# Fitting an antibody to a helix-turn-helix protein

How does an antibody grip a surface that mixes greasy leucines, small alanines, exposed backbone and positively charged arginines? Burying nonpolar groups is favorable, but polar groups stripped of water need new partners. That is the problem posed by this site on a helix-turn-helix motif protein from Azonexaceae. Every structure and outcome here is a computer prediction, not a measurement.

The target sequence: MPSALTCLARNASHSSLSGLRRLLGLSQAALAGRLGVSQPHVAQLESQADMHLGTLRRHIAALGGELELVVRFPDQRIEIVLPDNNTPHPPH

The starting antibody Fv: VH: QVQLVESGGVVVQPGGSLRLSCAASGFTFSDAWMHWVRQAPGKGLEWVSLIIPRLGITHYSDSVKGRFTISRDNSKNSLYLQMNSLRTEDTALYYCAKHSVGDDVDYDSFAWGQGTLVTVSS VL: QSVLTQPPSASGTPGQRVTISCSGSSANVDVLGVNWYQHLPGTAPKLLIYSNNKRPSGVPDRFSGSKSGTSASLAISGLQSEDEADYYCAALYSGRPYVFGGGTKLTVL

Numbering runs sequentially along each chain, with no antibody scheme. Initially, the heavy chain covers target L23, L24 and L26, the light chain lies against target A61 and A62, and both reach target R34. Each trial is built on, and compared with, the best design so far.

## Heavy-chain I57S and light-chain N28T/G33I/S51I

How does binding shift, if at all, with these four substitutions? It is predicted to fall steeply, and no reliable pose emerges.

Heavy-chain I57 only grazes target L24 beforehand. Light-chain N28 hydrogen bonds to target T87, S51 rests on target G33, and the light chain's own G33 pairs its backbone with target R34. Isoleucine could crowd that close approach, but we cannot single out a cause. The starting design stays.

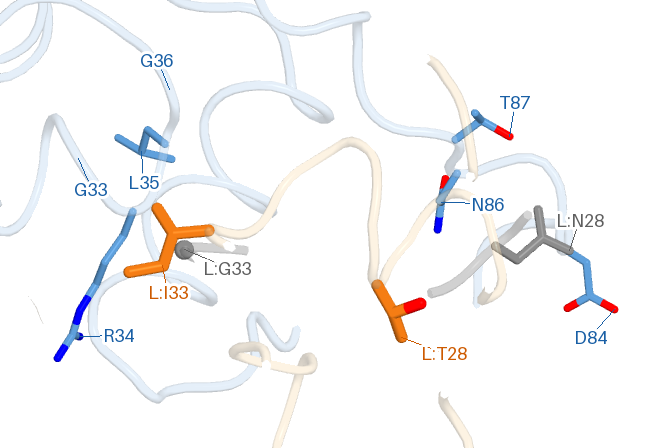
Light-chain N28T/G33I, overlaid on the earlier pose near target R34, D84 and T87, with old side chains gray, new ones orange and target residues blue. Here and below, any dashes link polar atoms that lie close in one sampled model; a bond that most other predictions lack is treated as absent in the text.

## Light-chain S94V

Does light-chain S94V improve the fit? Yes, predicted binding improves.

Serine in this CDR-L3 position has no lasting contact, whereas valine packs against target R57 and R58, plausibly because arginine's hydrocarbon stem suits a nonpolar neighbor. The pose moves: heavy-chain W33 gains target L63 and G64, while light-chain D30 trades its salt bridge with target R57 for one with R58. We carry S94V forward.

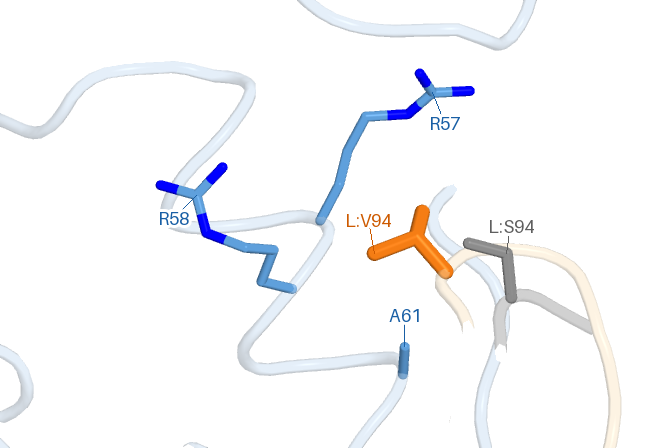
Light-chain S94V beside target R57, R58 and A61, with the old binder overlaid on the new pose.

## Heavy-chain S100Q

If we introduce heavy-chain S100Q, should we expect improvement? No, expect a decline.

Serine in CDR-H3 brushes target A30, and the longer glutamine finds no steady partner. The binder shifts and light-chain D30 loses its salt bridge with target R58, suggesting that the extra length disturbs how the loops sit. Serine stays.

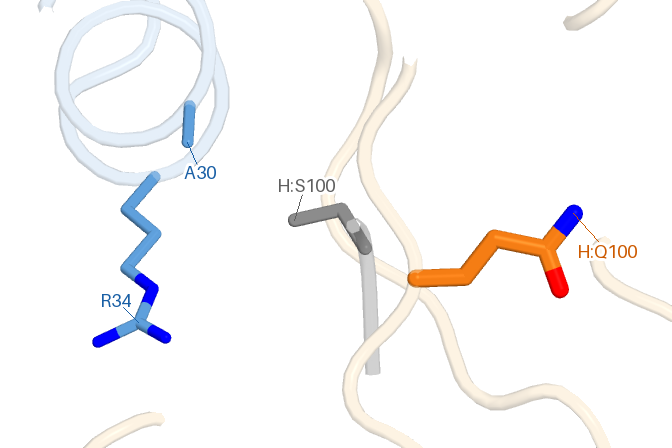
Heavy-chain S100Q near target A30 and R34.

## Heavy-chain D108L and light-chain N52V/L92Y/V94G

How is binding affected by this set? Negatively, the prediction says.

Heavy-chain L108 keeps aspartate's contact with target G33 but loses R34. In the light chain, V52 drifts from target G36, Y92 gives up target A62, and G94 has no side chain to lay against target R57 and R58. The pose shifts, and light-chain G33 loses its backbone bond to target R34. Any of these losses could contribute, and we keep none of the substitutions.

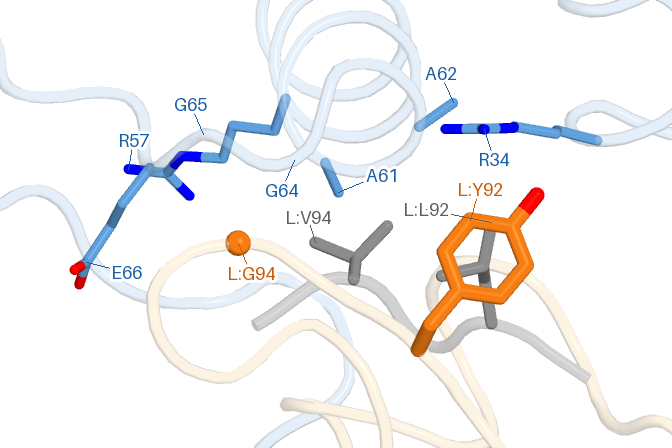
Light-chain L92Y/V94G near target R34, R57 and A62.

## Heavy-chain D103E/D106Y and light-chain N52L/V94W

Is this combination beneficial, detrimental or neutral? It is predicted to be strongly detrimental, with no dependable pose.

Of the residues replaced, only light-chain V94 packs firmly, against target R57 and R58. Tryptophan may be too bulky there, though the other substitutions share the suspicion. We discard all four.

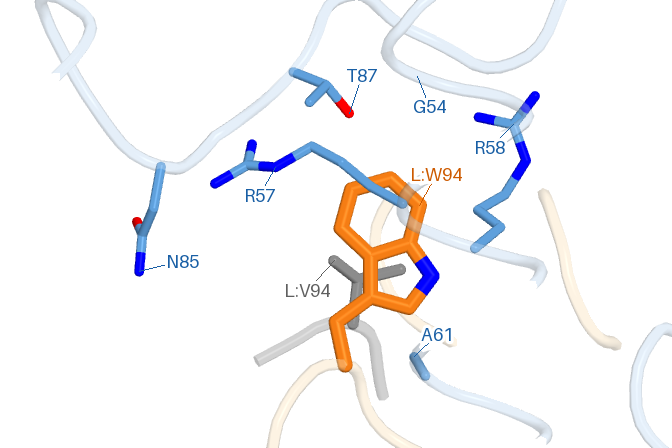
Light-chain V94W, overlaid on the earlier pose near target R57, R58 and A61.

## Light-chain V94I

Should we have any worries about light-chain V94I? Yes, binding is predicted to worsen.

Isoleucine is just one carbon larger, yet valine's packing on target R57 and R58 gives way to an uncertain pose. Since serine also does worse, the spot seems to want a nonpolar group of a particular size. Valine remains.

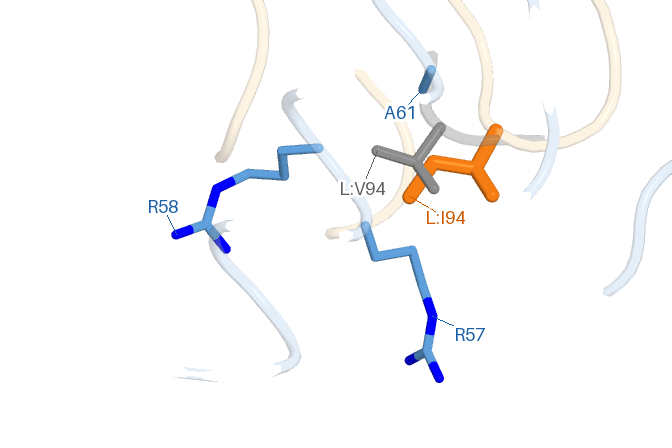
Light-chain V94I beside target R57, R58 and A61.

## Heavy-chain D103N

Which way, if any, does heavy-chain D103N move binding? Downward, as modelled.

Neither residue holds a steady target contact, though light-chain L92 slips off target A62. Removing a negative charge could matter against an arginine-rich site, but the contacts offer no direct explanation. We keep aspartate.

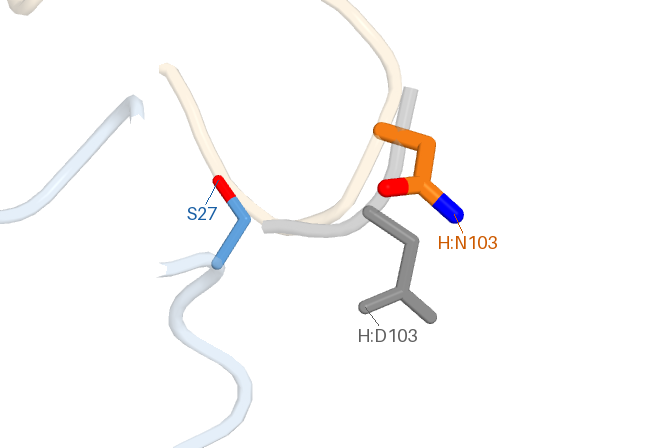
Heavy-chain D103N near target S27.

## Heavy-chain R54Y/D103E/D108T and light-chain S51T

Do these substitutions make the surfaces more complementary? No, predicted binding is much worse, and the binder cannot be placed with confidence.

Beforehand, heavy-chain R54 and light-chain S51 hydrogen bond to the backbone of target R22 and G33, respectively, and heavy-chain D108 packs on target G33 and R34. Changing side-chain reach and branching puts all these at risk together. The set is dropped.

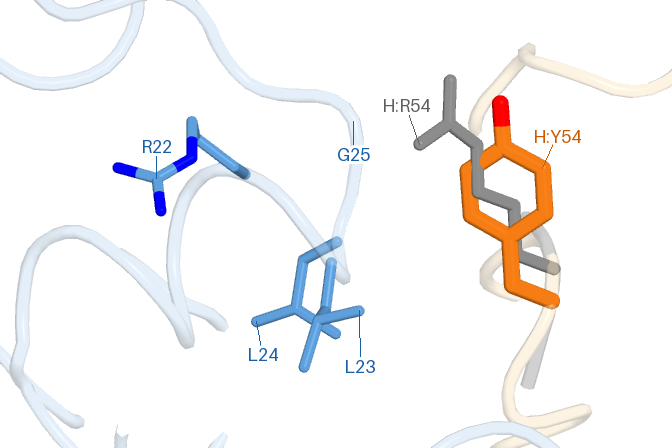
Heavy-chain R54Y beside target R22, L23, L24 and G25.

## Heavy-chain D31N and light-chain N28R/S51G

Should we expect a better binder from these three? No, the prediction is a decline, without a trustworthy pose.

Heavy-chain D31 skims target G25, and light-chain N28 rests on target N86. Glycine removes the light-chain S51 hydroxyl, the likely partner for target G33's backbone, while the other substitutions make the binder more positive. Either effect might hurt, and nothing is retained.

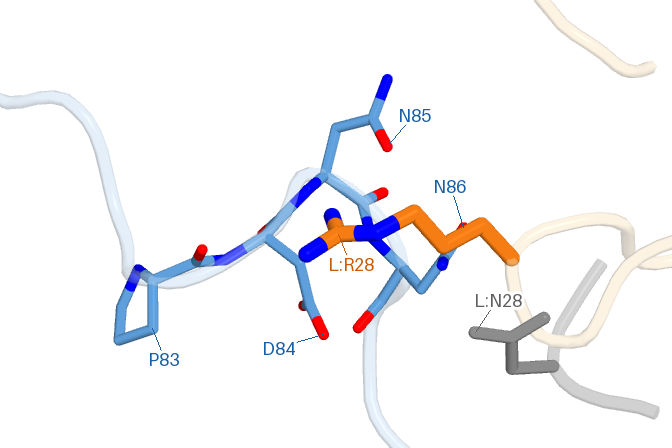
Light-chain N28R, overlaid on the earlier pose near target D84, N85 and N86.

## Heavy-chain D103W

What does heavy-chain D103W do to binding? It is predicted to harm it severely, leaving no credible pose.

Aspartate has no steady contact to lose. Because asparagine also fares poorly, we might infer a role in charge or loop shape, with tryptophan's bulk adding trouble. Aspartate stays.

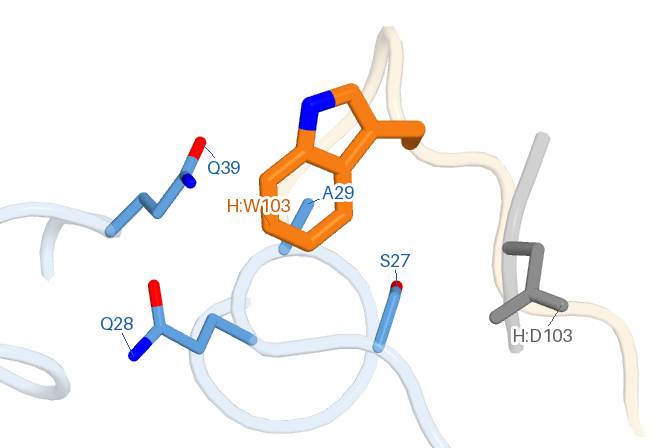
Heavy-chain D103W, overlaid on the earlier pose near target S27, Q28 and A29.

## Heavy-chain V101I

Would you call heavy-chain V101I helpful, harmful or neutral? Very harmful, by prediction.

Valine lightly touches target A30, and with isoleucine the model finds no convincing pose. More hydrocarbon seems unwelcome in this part of CDR-H3, although that faint contact does not explain so large a fall. We set it aside.

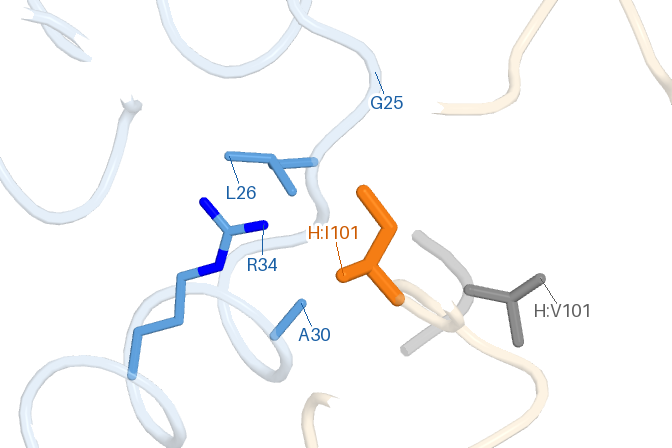
Heavy-chain V101I near target G25, L26 and A30.

## Heavy-chain G102H and light-chain S51F/N52S

Is this trio any cause for concern? Yes, predicted binding drops sharply, and the pose becomes unreliable.

Heavy-chain G102 lies close to target G25, S27 and A30, light-chain S51 bonds to target G33's backbone, and light-chain N52 grazes target G36. Rings may not fit where glycine and serine sit, though neither is tested alone. None goes forward.

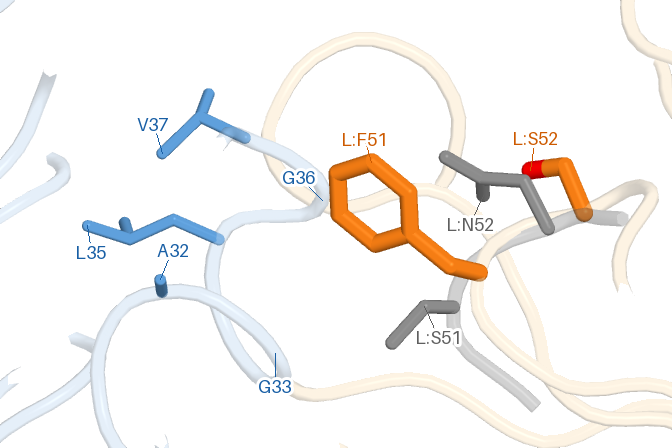
Light-chain S51F/N52S, overlaid on the earlier pose near target G33, L35 and G36.

## Heavy-chain D108E

Can you tell how binding shifts with heavy-chain D108E? The prediction shifts far downward.

Aspartate packs against target G33 and R34, while glutamate yields no well-defined pose. The charge is the same, so the extra methylene is the likely difficulty. We retain aspartate.

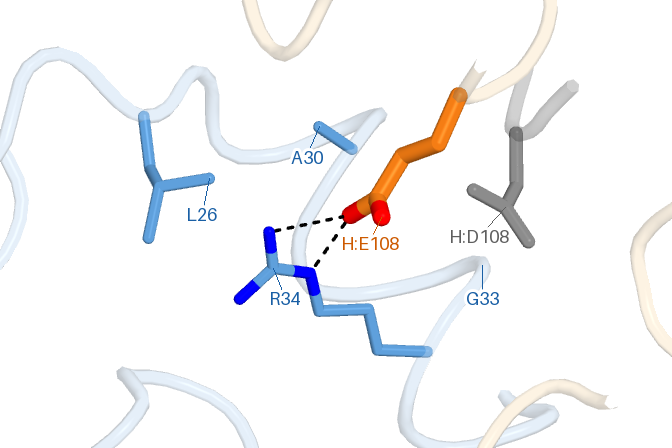
Heavy-chain D108E near target A30, G33 and R34.

## Heavy-chain V101T/Y107E and light-chain Y93I

Does this group improve the match to the target? Yes, predicted binding improves greatly.

Where valine only brushes target A30, heavy-chain T101 packs on target L26 and hydrogen bonds through its backbone to target S27. The backbone of heavy-chain S100 also gains a bond to target R34, and light-chain L32 reaches target L35.

Threonine is shaped like valine but polar, which may help the loop settle against the target's turn. Heavy-chain E107 and light-chain I93 make no steady contact, yet could act through charge or loop shape, so the credit stays shared. All three go forward.

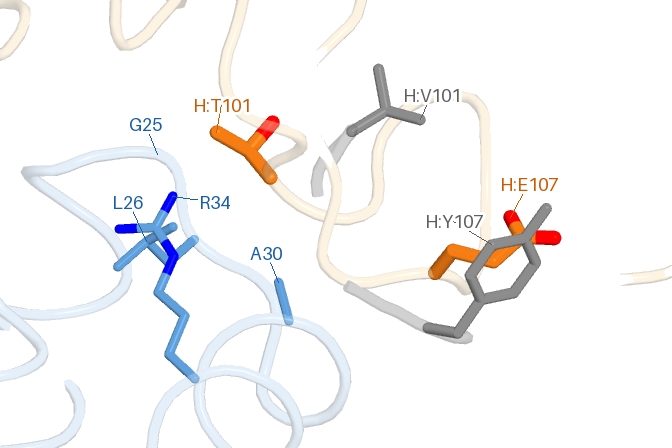
Heavy-chain V101T/Y107E near target G25, L26, A30 and R34.

## Heavy-chain T101Q

Would heavy-chain T101Q give us a better binder? No, expect no meaningful change.

Glutamine preserves the contacts with target L26 and S27 and adds a hydrogen bond to target G25's backbone, while heavy-chain W33 loses target G64. Since glutamine is tolerated where isoleucine was not, polarity may matter more than size here. Threonine stays.

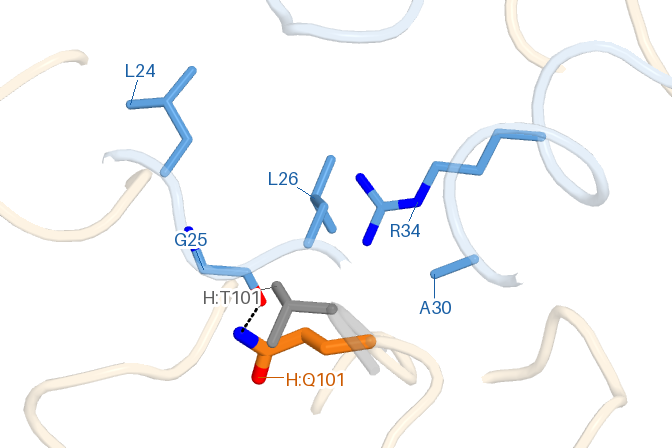
Heavy-chain T101Q near target L24, G25 and L26.

## Heavy-chain H99E and light-chain V29I/D30T/L92P

How does binding respond to these four? Positively, according to the prediction.

Heavy-chain E99 keeps histidine's packing on target R34 and adds a salt bridge, a natural way to satisfy an enclosed arginine. In the light chain, T30 still packs on target R58 but lacks aspartate's salt bridge, P92 keeps target R34 while releasing A62, and I29 remains peripheral.

Nearby, heavy-chain V105 gains target A29 and light-chain L32 gains target A61, although CDR-H2 loses some leucine packing. The new salt bridge is an attractive explanation, but it is not isolated. We adopt the whole set.

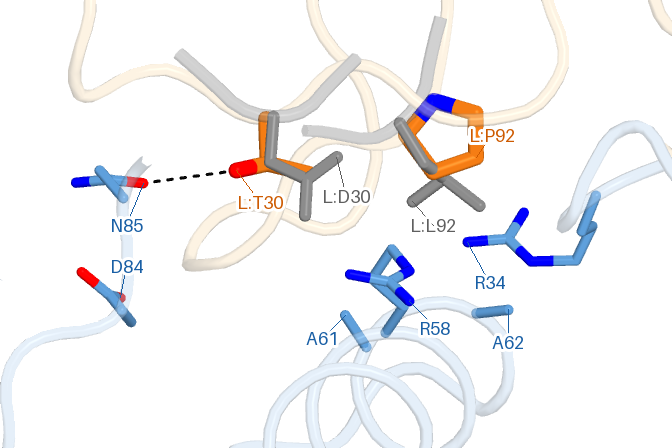
Light-chain D30T/L92P near target R34, R58 and A62.

## Light-chain G33N

Is light-chain G33N a benefit, a detriment or neither? A large detriment is predicted.

Glycine in CDR-L1 forms backbone-to-backbone hydrogen bonds with target R34 and L35. Asparagine loses these, instead bonding to target G33's backbone and packing on R34. Light-chain L32 and N52 also lose target L35 and G36, respectively. A side chain apparently prevents the backbones from meeting, so glycine stays.

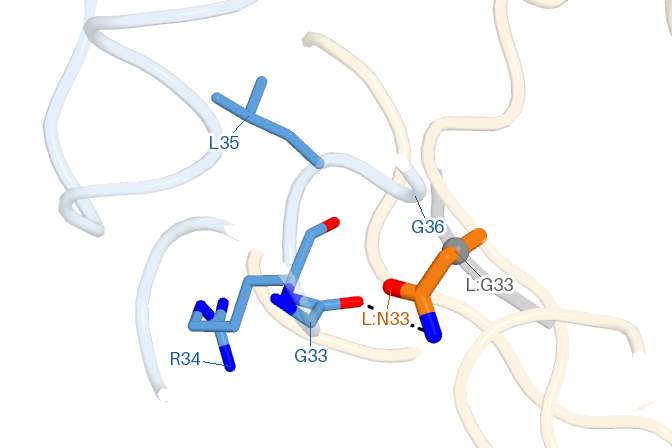
Light-chain G33N beside target G33, R34, L35 and G36.

## Light-chain P92K

Need we be concerned about light-chain P92K? Yes, binding is predicted to worsen greatly.

Proline packs on target R34. Lysine does too, and even reaches target A62, but it brings a positive charge close to that arginine. Repulsion probably outweighs the added packing, and heavy-chain T101 and light-chain N52 lose their bonds to target G25 and G36. We keep proline.

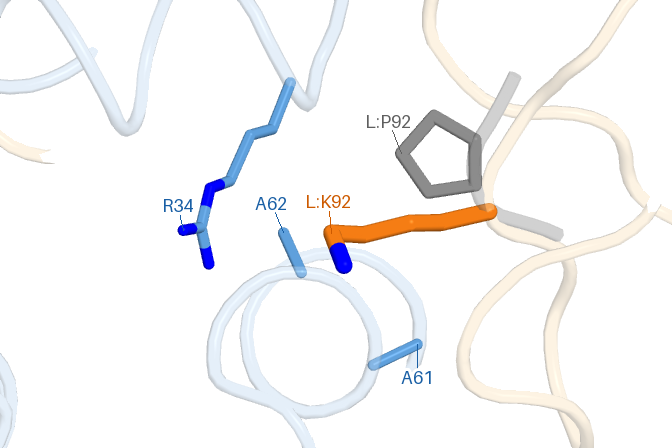
Light-chain P92K beside target R34, A61 and A62.

## What this target asks of a binder

The best design overall carries heavy-chain H99E/V101T/Y107E and light-chain V29I/D30T/L92P/Y93I/S94V. It is predicted to bind far better than the start, with a confidently modelled interface.

Its sequence: VH: QVQLVESGGVVVQPGGSLRLSCAASGFTFSDAWMHWVRQAPGKGLEWVSLIIPRLGITHYSDSVKGRFTISRDNSKNSLYLQMNSLRTEDTALYYCAKESTGDDVDEDSFAWGQGTLVTVSS VL: QSVLTQPPSASGTPGQRVTISCSGSSANITVLGVNWYQHLPGTAPKLLIYSNNKRPSGVPDRFSGSKSGTSASLAISGLQSEDEADYYCAAPIVGRPYVFGGGTKLTVL

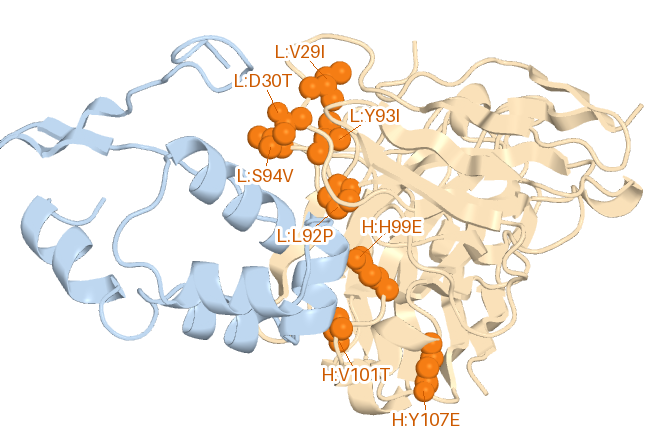
The final complex, with the target pale blue, the binder pale orange and side chains that differ from the start as orange spheres.

The predictions favor surrounding target R34 with complementary chemistry: an acid at heavy-chain 99, uncharged packing from heavy-chain W33 and light-chain P92, and glycine at light-chain 33 so that the backbones can pair. Along target G25 to S27, they favor threonine or glutamine at heavy-chain 101, with the loop's backbone supplying hydrogen bonds.

Nonpolar contacts complete the modelled grip. Heavy-chain W33, I52 and L55 cover the target's leucines, light-chain L32 lies across target L35, A61 and A62, and valine is the preferred fit at light-chain 94, against target R57 and R58.

The predictions argue against positive charge beside target R34, a side chain at light-chain 33, and replacing heavy-chain D103 merely because it looks idle. Even one extra carbon is disfavored in light-chain V94I and in heavy-chain V101I and D108E, so a conservative substitution is not necessarily a safe one.